Mutational analysis of a nanobody designed against a Lactobacillus DUF4160 protein

Target, a DUF4160 domain-containing protein from Lactobacillus: MPKLFMIGAFAIYFWSNESGEPVHVHVAPKRPSSHSVKFWITQDGQVVLANNNLHLSQHEINFLSRYISLQTKYICEKWKEQFGELTFYC

Starting nanobody (VHH), numbered sequentially along the chain: QVQLQESGGGLVQPGGSLRLSCAASGRISGHHLNSWFRQAPGKEREFVAVANSGGDRAFYADSVQGRFTVSRDDAKNTVYLQMNSLKPEDTAVYYCAIQLLGSPDGSYLYWGQGTQVTVSS

Predicted complex (target, then binder):
């Protein structure tokens, strides 16, 4: 399961068993977890909140979204390496 | 192995400007993030700015937005923090950091030693 990078104490990642899904990342404290925040990566390289299962504040969500947006090209490259294709929810 | 050396700190009057430099030694290949943090006496280290390795996107803390700018000179392997309209509240030790993307636990996060910035009349 790839762990893409860290933002402070948050891990940014996707699971190795997400073949066929649109490109997204999860965010969880310290390490990958079943309780996470999920963001879609758009075809235009933007970041859109899918769900907030950690109940993070809007300020935290905005910060994470903007930080992740710095690396959408990298995220898509890693996704394609893992699953062989890119599809986008939006 | 990457070693970071900050420079350019000093004493400046309110409203003044400083440019901090962060020179990296060693090879930085692949995707990475270039960050600046600061720590005032008695406070926790706080985020200041971050830019991607391509330099086309950057993000700033609200407290410095519009006053600070990150830039990079790839030929010199150096990242800069241009600080304008400085305020006493900007007084801190400033640290640069590089995060290599793909680090499983942040073990590839490299920090500089810090450079002091003091804004005082």
């Amino acid at each position: 399961m790839p762990k893409l990078f860290m933002i402070g104490a948050f891990a940014i990642y996707f699971w190795s068993n997400e073949s066929g899904e649109p490109v997204h990342v999860h965010v969880a404290p310290k390490r990958p977890s079943s309780h996470s925040v999920k963001f879609w990566i758009t075809q235009d390289g933007q970041v859109v909140l899918a769900n907030n299962n950690l109940h993070l504040s809007q300020h935290e969500i905005n910060f994470l979204s903007r930080y992740i947006s710095l690396q959408t090209k990298y995220i898509c490259e890693k996704w394609k390496e893992q699953f062989g294709e890119l599809t986008f929810y939006c | 192995q990457v070693q970071l050396q900050e420079s350019g700190g000093g004493l400046v009057q309110p409203g003044g400007s400083l440019r901090l430099s962060c020179a990296a030694s060693g090879r930085i290949s692949g995707h990475h993030l270039n960050s600046w943090f600061r720590q005032a006496p008695g406070k926790e280290r706080e985020f200041v700015a971050v830019a991607n390795s391509g330099g086309d996107r950057a993000f700033y803390a609200d407290s410095v937005q519009g006053r600070f700018t990150v830039s990079r000179d790839d030929a010199k392997n150096t990242v800069y923090l241009q600080m304008n309209s400085l305020k006493p509240e900007d007084t801190a030790v400033y640290y640069c950091a590089i995060q290599l993307l793909g680090s499983p636990d942040g073990s590839y996060l490299y920090w500089g030693q810090g450079t002091q910035v003091t804004v005082s009349s």

All structures and binding outcomes described here were computed, and none was measured.

Design 1. For the P104Y variant, mutated in CDR3, the predicted affinity held roughly steady. Neither the starting nanobody nor the variant could be placed on the target with confidence, so no contacts could be assigned to the proline or the tyrosine. The starting sequence remained the reference.

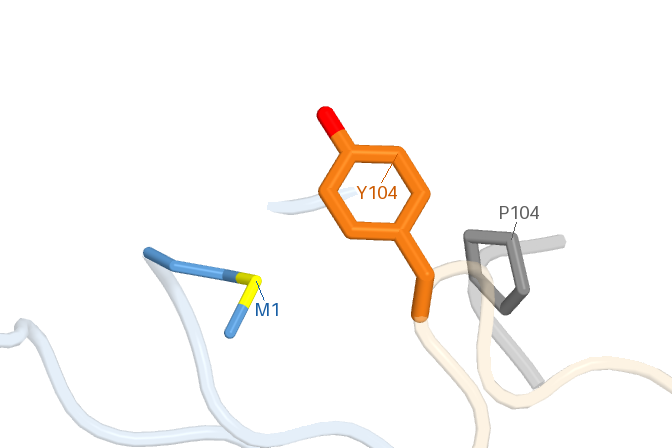
P104Y near target M1, with the earlier binder superposed on the new pose and, as in all close-ups, the old side chain gray, the new one orange and target residues blue. Dashes in these pictures mark polar contacts in a single prediction; the text counts only contacts that most of the models share.

Design 2. If H31W were made in CDR1, binding would probably be improved. A defined complex emerged, in which W31 lay against target helix residues K73, Y74 and E77 and formed a hydrogen bond with E77. The larger ring presumably covered Y74 and the aliphatic parts of the two charged side chains better than histidine could. This design became the reference.

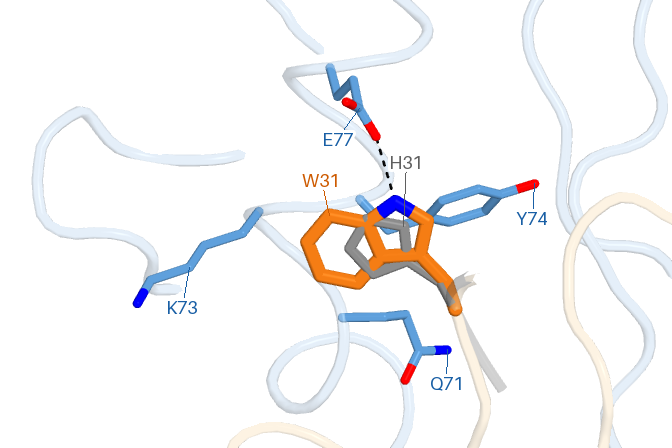
H31W with target Q71, K73, Y74 and E77.

Design 3. According to the structural model, W31Y in CDR1 together with S103Q in CDR3 increased binding. Y31 kept the packing against target K73, Y74 and E77, although not the hydrogen bond, and position 103 made no persistent contact as either residue. Elsewhere, framework F47 of the binder came to rest on target Y67, while binder Q99 lost its hydrogen bond to that tyrosine. The gain could not be assigned to one mutation, and both were carried into the reference.

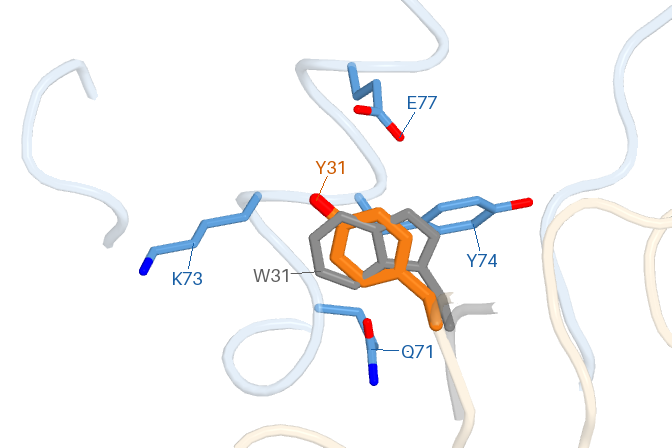
W31Y with target Q71, K73, Y74 and E77.

Design 4. The modeled complex suggested that L101Y with D105E, both in CDR3, greatly loosened binding relative to the reference. L101 had nestled among target F5, Q71 and Y74. Tyrosine retained the latter two and added a hydrogen bond to Q71, but no longer packed against F5. Position 105 lost a marginal contact with target K3, and binder N52 lost its hydrogen bond to the target L70 backbone. The site may suit a compact aliphatic side chain better, although D105E could have contributed. Neither mutation was kept.

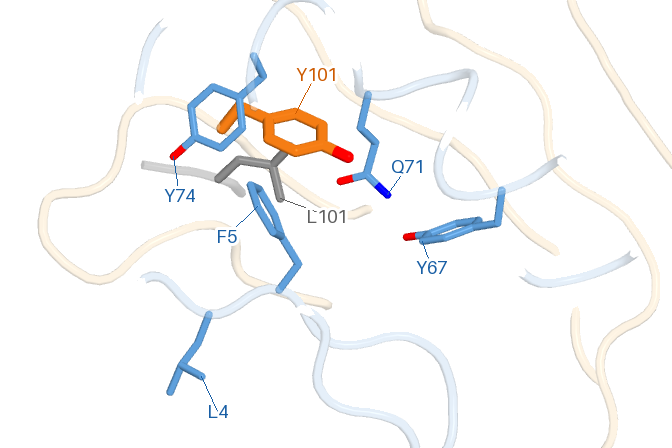
L101Y with target L4, F5, Y67, Q71 and Y74.

Design 5. For the G106R variant in CDR3, the computed affinity declined. G106 had grazed target K3, L4 and Y74, whereas arginine found no stable partner. Binder S107 lost its packing on target F5, and target Y67 exchanged its contact with binder F47 for a hydrogen bond with binder Q99. Glycine may permit a loop conformation that a side chain disturbs. The reference was unchanged.

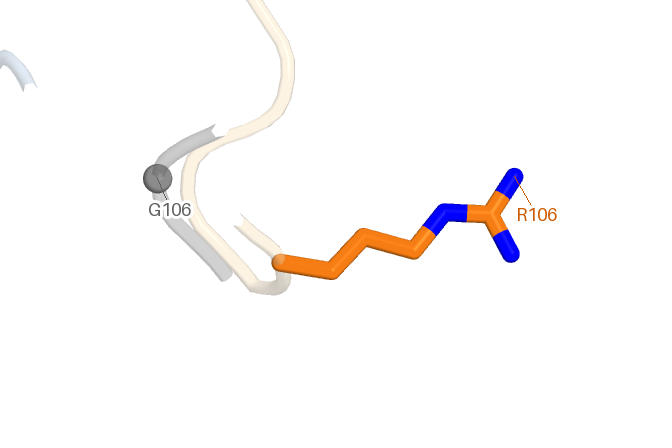
G106R, with the earlier binder superposed on the new pose and no target residue near enough to be drawn.

Design 6. If G102L and S107T were introduced into CDR3, binding would probably be severely compromised. In the reference, the G102 backbone formed a hydrogen bond with target Y74, and S107 lay against target F5. The variant had no reliable binding mode. Added bulk at either position could have pushed the loop off the target, but the two effects were not separated, and the pair was discarded.

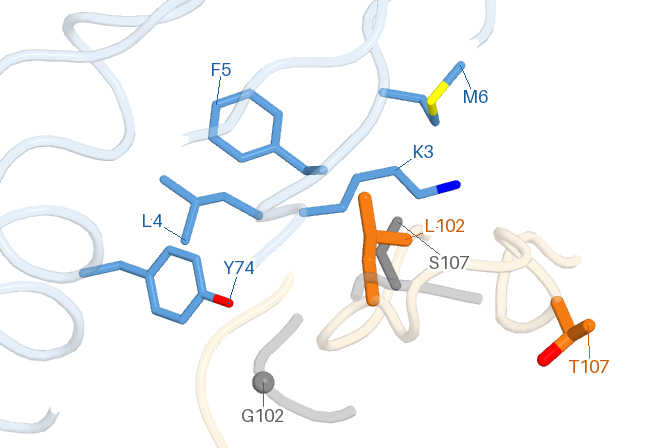
G102L and S107T, superposed on the earlier pose, with target K3, L4, F5, M6 and Y74.

Design 7. According to the model, Y31S in CDR1 combined with R57K in CDR2 sharply decreased binding. The complex became too uncertain to interpret. Serine removed the ring that had covered target K73, Y74 and E77, while lysine replaced an arginine that had donated a hydrogen bond to the target S69 backbone. Lysine preserves the charge but offers fewer hydrogen-bonding geometries, so either mutation might have been costly. The reference was retained.

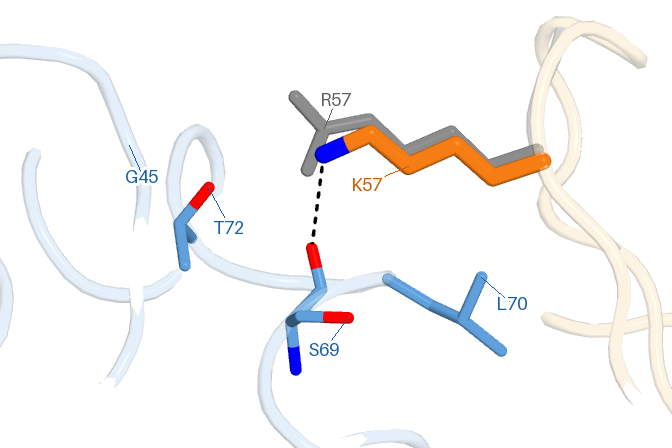
R57K with target G45, S69, L70 and T72.

Design 8. Modeling suggested that F59H in CDR2 with S107E in CDR3 left binding much looser than in the reference. F59 had packed against target helix residues F63, R66 and Y67, and S107 against target F5. No dependable pose remained. Both mutations increased polarity beside aromatic target residues, a plausible cause of the loss, and neither was adopted.

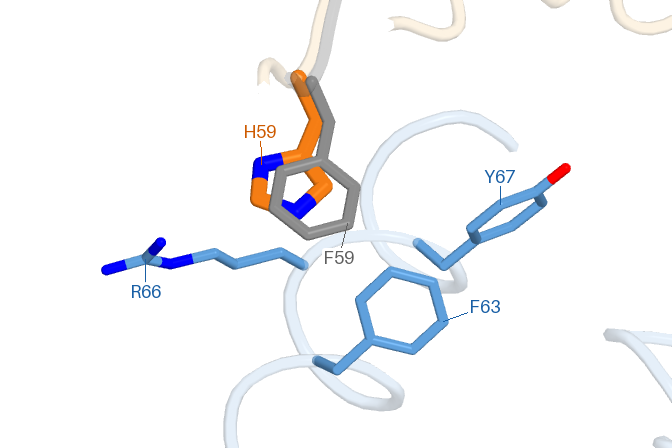
F59H with target F63, R66 and Y67.

Design 9. For the variant carrying F59R in CDR2 and D105T in CDR3, the predicted affinity fell steeply. The nanobody could not be positioned with confidence. Arginine would have removed the ring from target F63 and Y67 and brought a positive charge close to target R66. Since D105 had only brushed target K3, F59R seemed the likelier cause, although it was not tested alone. The reference stood.

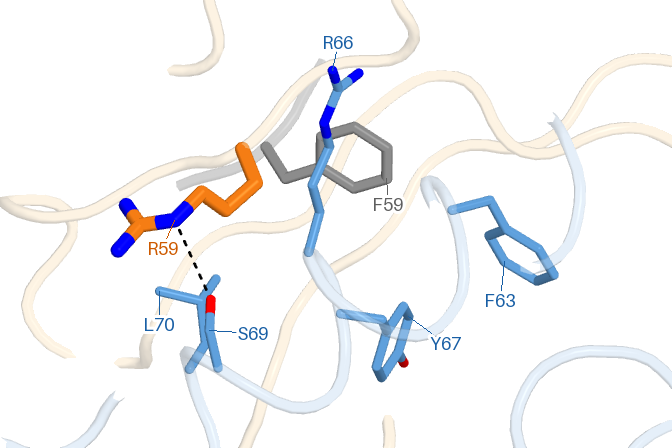
F59R with target F63, R66, Y67, S69 and L70.

Design 10. Were L33A in CDR1 and S107D in CDR3 made together, binding would be expected to suffer badly. L33 had rested on target L70 and Q71, and the variant yielded no well-defined complex. Alanine may have left a gap against the helix, while aspartate would have put a charge next to target F5. Both mutations were set aside.

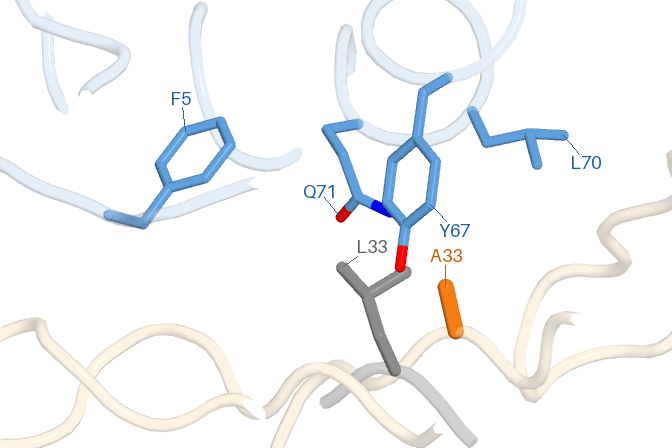
L33A with target F5, Y67, L70 and Q71.

Design 11. According to the structural model, S53I in CDR2 decreased binding. Serine had made only a glancing contact with target Q71, and isoleucine made no lasting one. The neighboring binder residue N52 also lost its hydrogen bond to the target L70 backbone, suggesting that the branched side chain shifted the loop without supplying packing in return. Serine was retained.

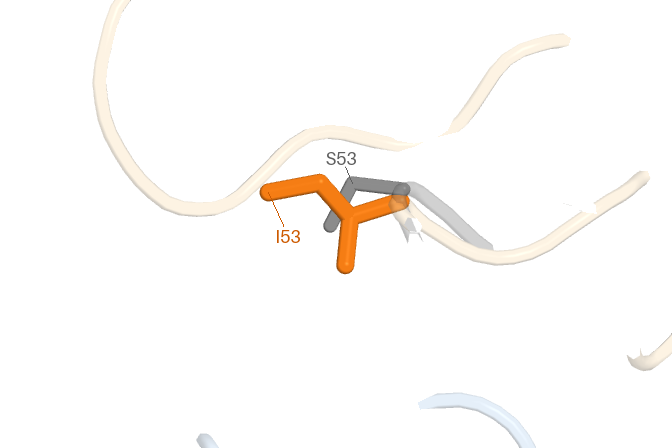
S53I, with no target residue near enough to be drawn.

Design 12. The modeled complex suggested that G106A with S107K, both in CDR3, loosened binding. A106 lacked the light contacts of glycine with target K3, L4 and Y74, and K107 merely skimmed target M6 where serine had packed on target F5. As in design 5, target Y67 lost binder F47 and gained a hydrogen bond from binder Q99, hinting at a similar shift of the interface. The reference did not change.

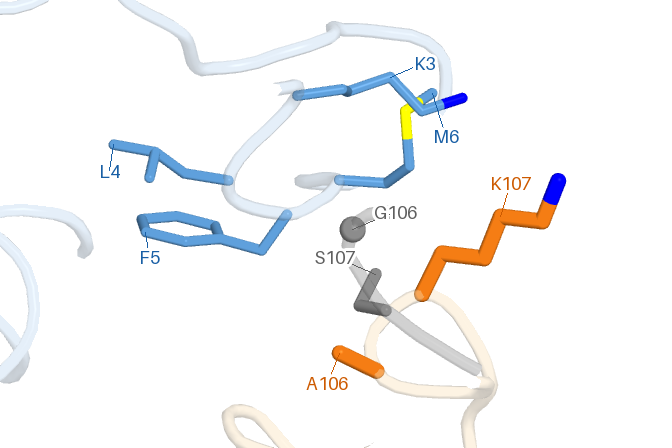
G106A and S107K with target K3, L4, F5 and M6.

Design 13. For the G106L and S107G variant, also in CDR3, the predicted affinity declined. Leucine packed against target K3, F5 and M6, but G107 gave up target F5 for a faint contact with M6, and binder F47 again left target Y67. That last loss accompanied every replacement of G106, so new local packing may have come at the expense of the overall fit. The pair was not carried forward.

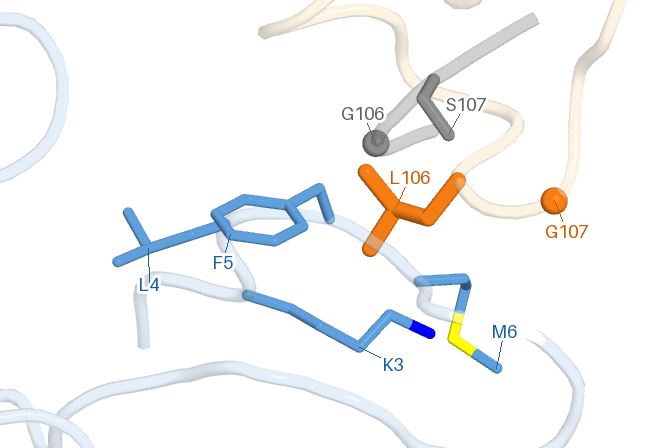
G106L and S107G, with the earlier binder superposed on the new pose, beside target K3, L4, F5 and M6.

Design 14. If Y31L were made in CDR1, binding would probably be much weaker. This mutation alone left no credible pose in place of the one in which tyrosine covered target K73, Y74 and E77. Taken with the other residues tried here, this suggested that the site needed a large ring with a polar group, and that hydrophobicity alone was insufficient. Y31 stayed in the reference.

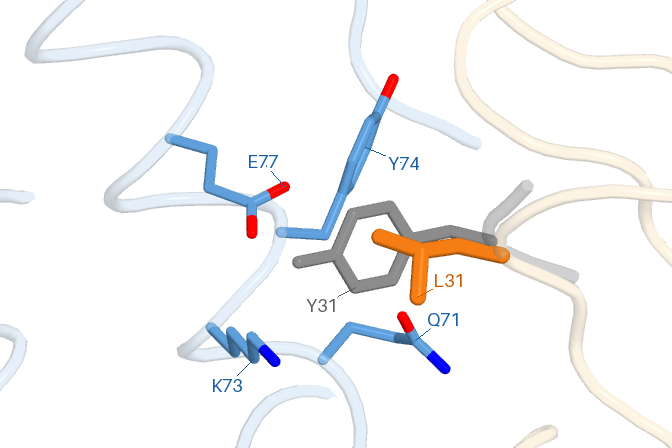
Y31L with target Q71, K73, Y74 and E77.

Design 15. According to the model, A58T in CDR2 together with Q103V in CDR3 increased binding. Position 58 was at the fringe of target L70 both before and after, and position 103 still had no consistent partner. The contacts therefore did not explain the gain. The double mutant became the reference.

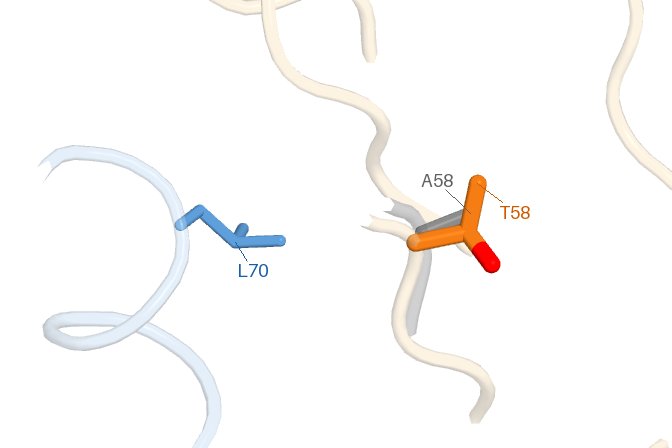
A58T with target L70.

Design 16. The modeled complex suggested that S29T with G30R, both in CDR1, tightened binding. Neither original residue had engaged the target steadily, nor did T29, but R30 formed a salt bridge with target E77. Pairing this acidic helix residue next to binder Y31 was the most plausible source of the gain, although G30R was not isolated. Both mutations were kept.

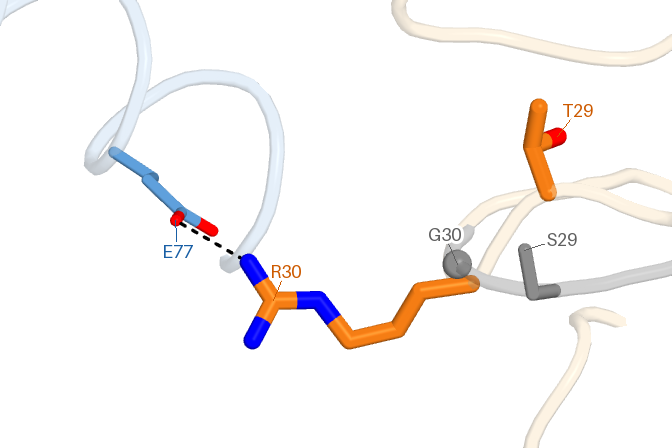
G30R and S29T with target E77.

Design 16 was the best overall and was predicted to bind far better than the starting nanobody, with an interface modeled at moderate confidence. It differed from the start by S29T, G30R, H31Y, A58T and S103V.

Final sequence: QVQLQESGGGLVQPGGSLRLSCAASGRITRYHLNSWFRQAPGKEREFVAVANSGGDRTFYADSVQGRFTVSRDDAKNTVYLQMNSLKPEDTAVYYCAIQLLGVPDGSYLYWGQGTQVTVSS

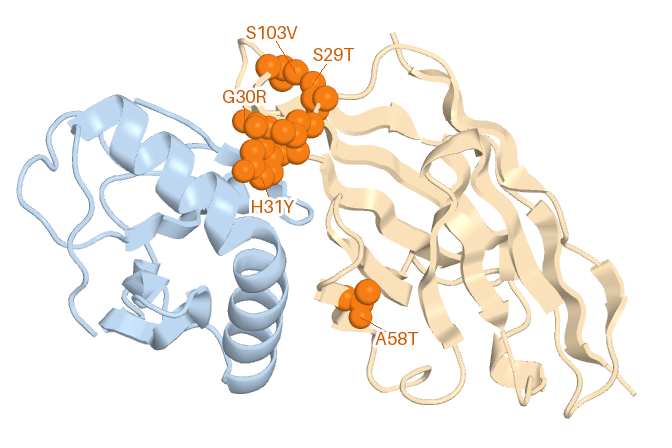
The whole final complex, with the target pale blue, the binder pale orange and side chains that differ from the start shown as orange spheres.

The predictions favored a binder that covered the target's helical surface from F63 to E77 and the nearby strand residues F5 and M6. Around target Y74 and E77, they favored a large polar aromatic at binder position 31, which in the final model packed on both and hydrogen bonded to E77, with a positive side chain at position 30. Aliphatic binder residues filled the middle: L33 and L101 against target F5 and Q71, and V50 against target Y67 and L70. At the other end, binder aromatics F47 and F59 covered target F63 and Y67.

Hydrogen bonds to the target backbone came from binder N52 (to L70), R57 (to G45 and S69) and Q99 (to M6), while the backbones of binder H32 and G102 engaged target Q71 and Y74, respectively. Small residues appeared to suit CDR3 at G102, G106 and S107, the last lying against target F5.

Single mutations argued against leucine at binder position 31, isoleucine at 53 and arginine at 106. Less certainly, because the mutations came in pairs, the predictions disfavored polar or charged replacements for F59, shortening L33, exchanging R57 for lysine, enlarging L101 or G102, and placing a charge at 107.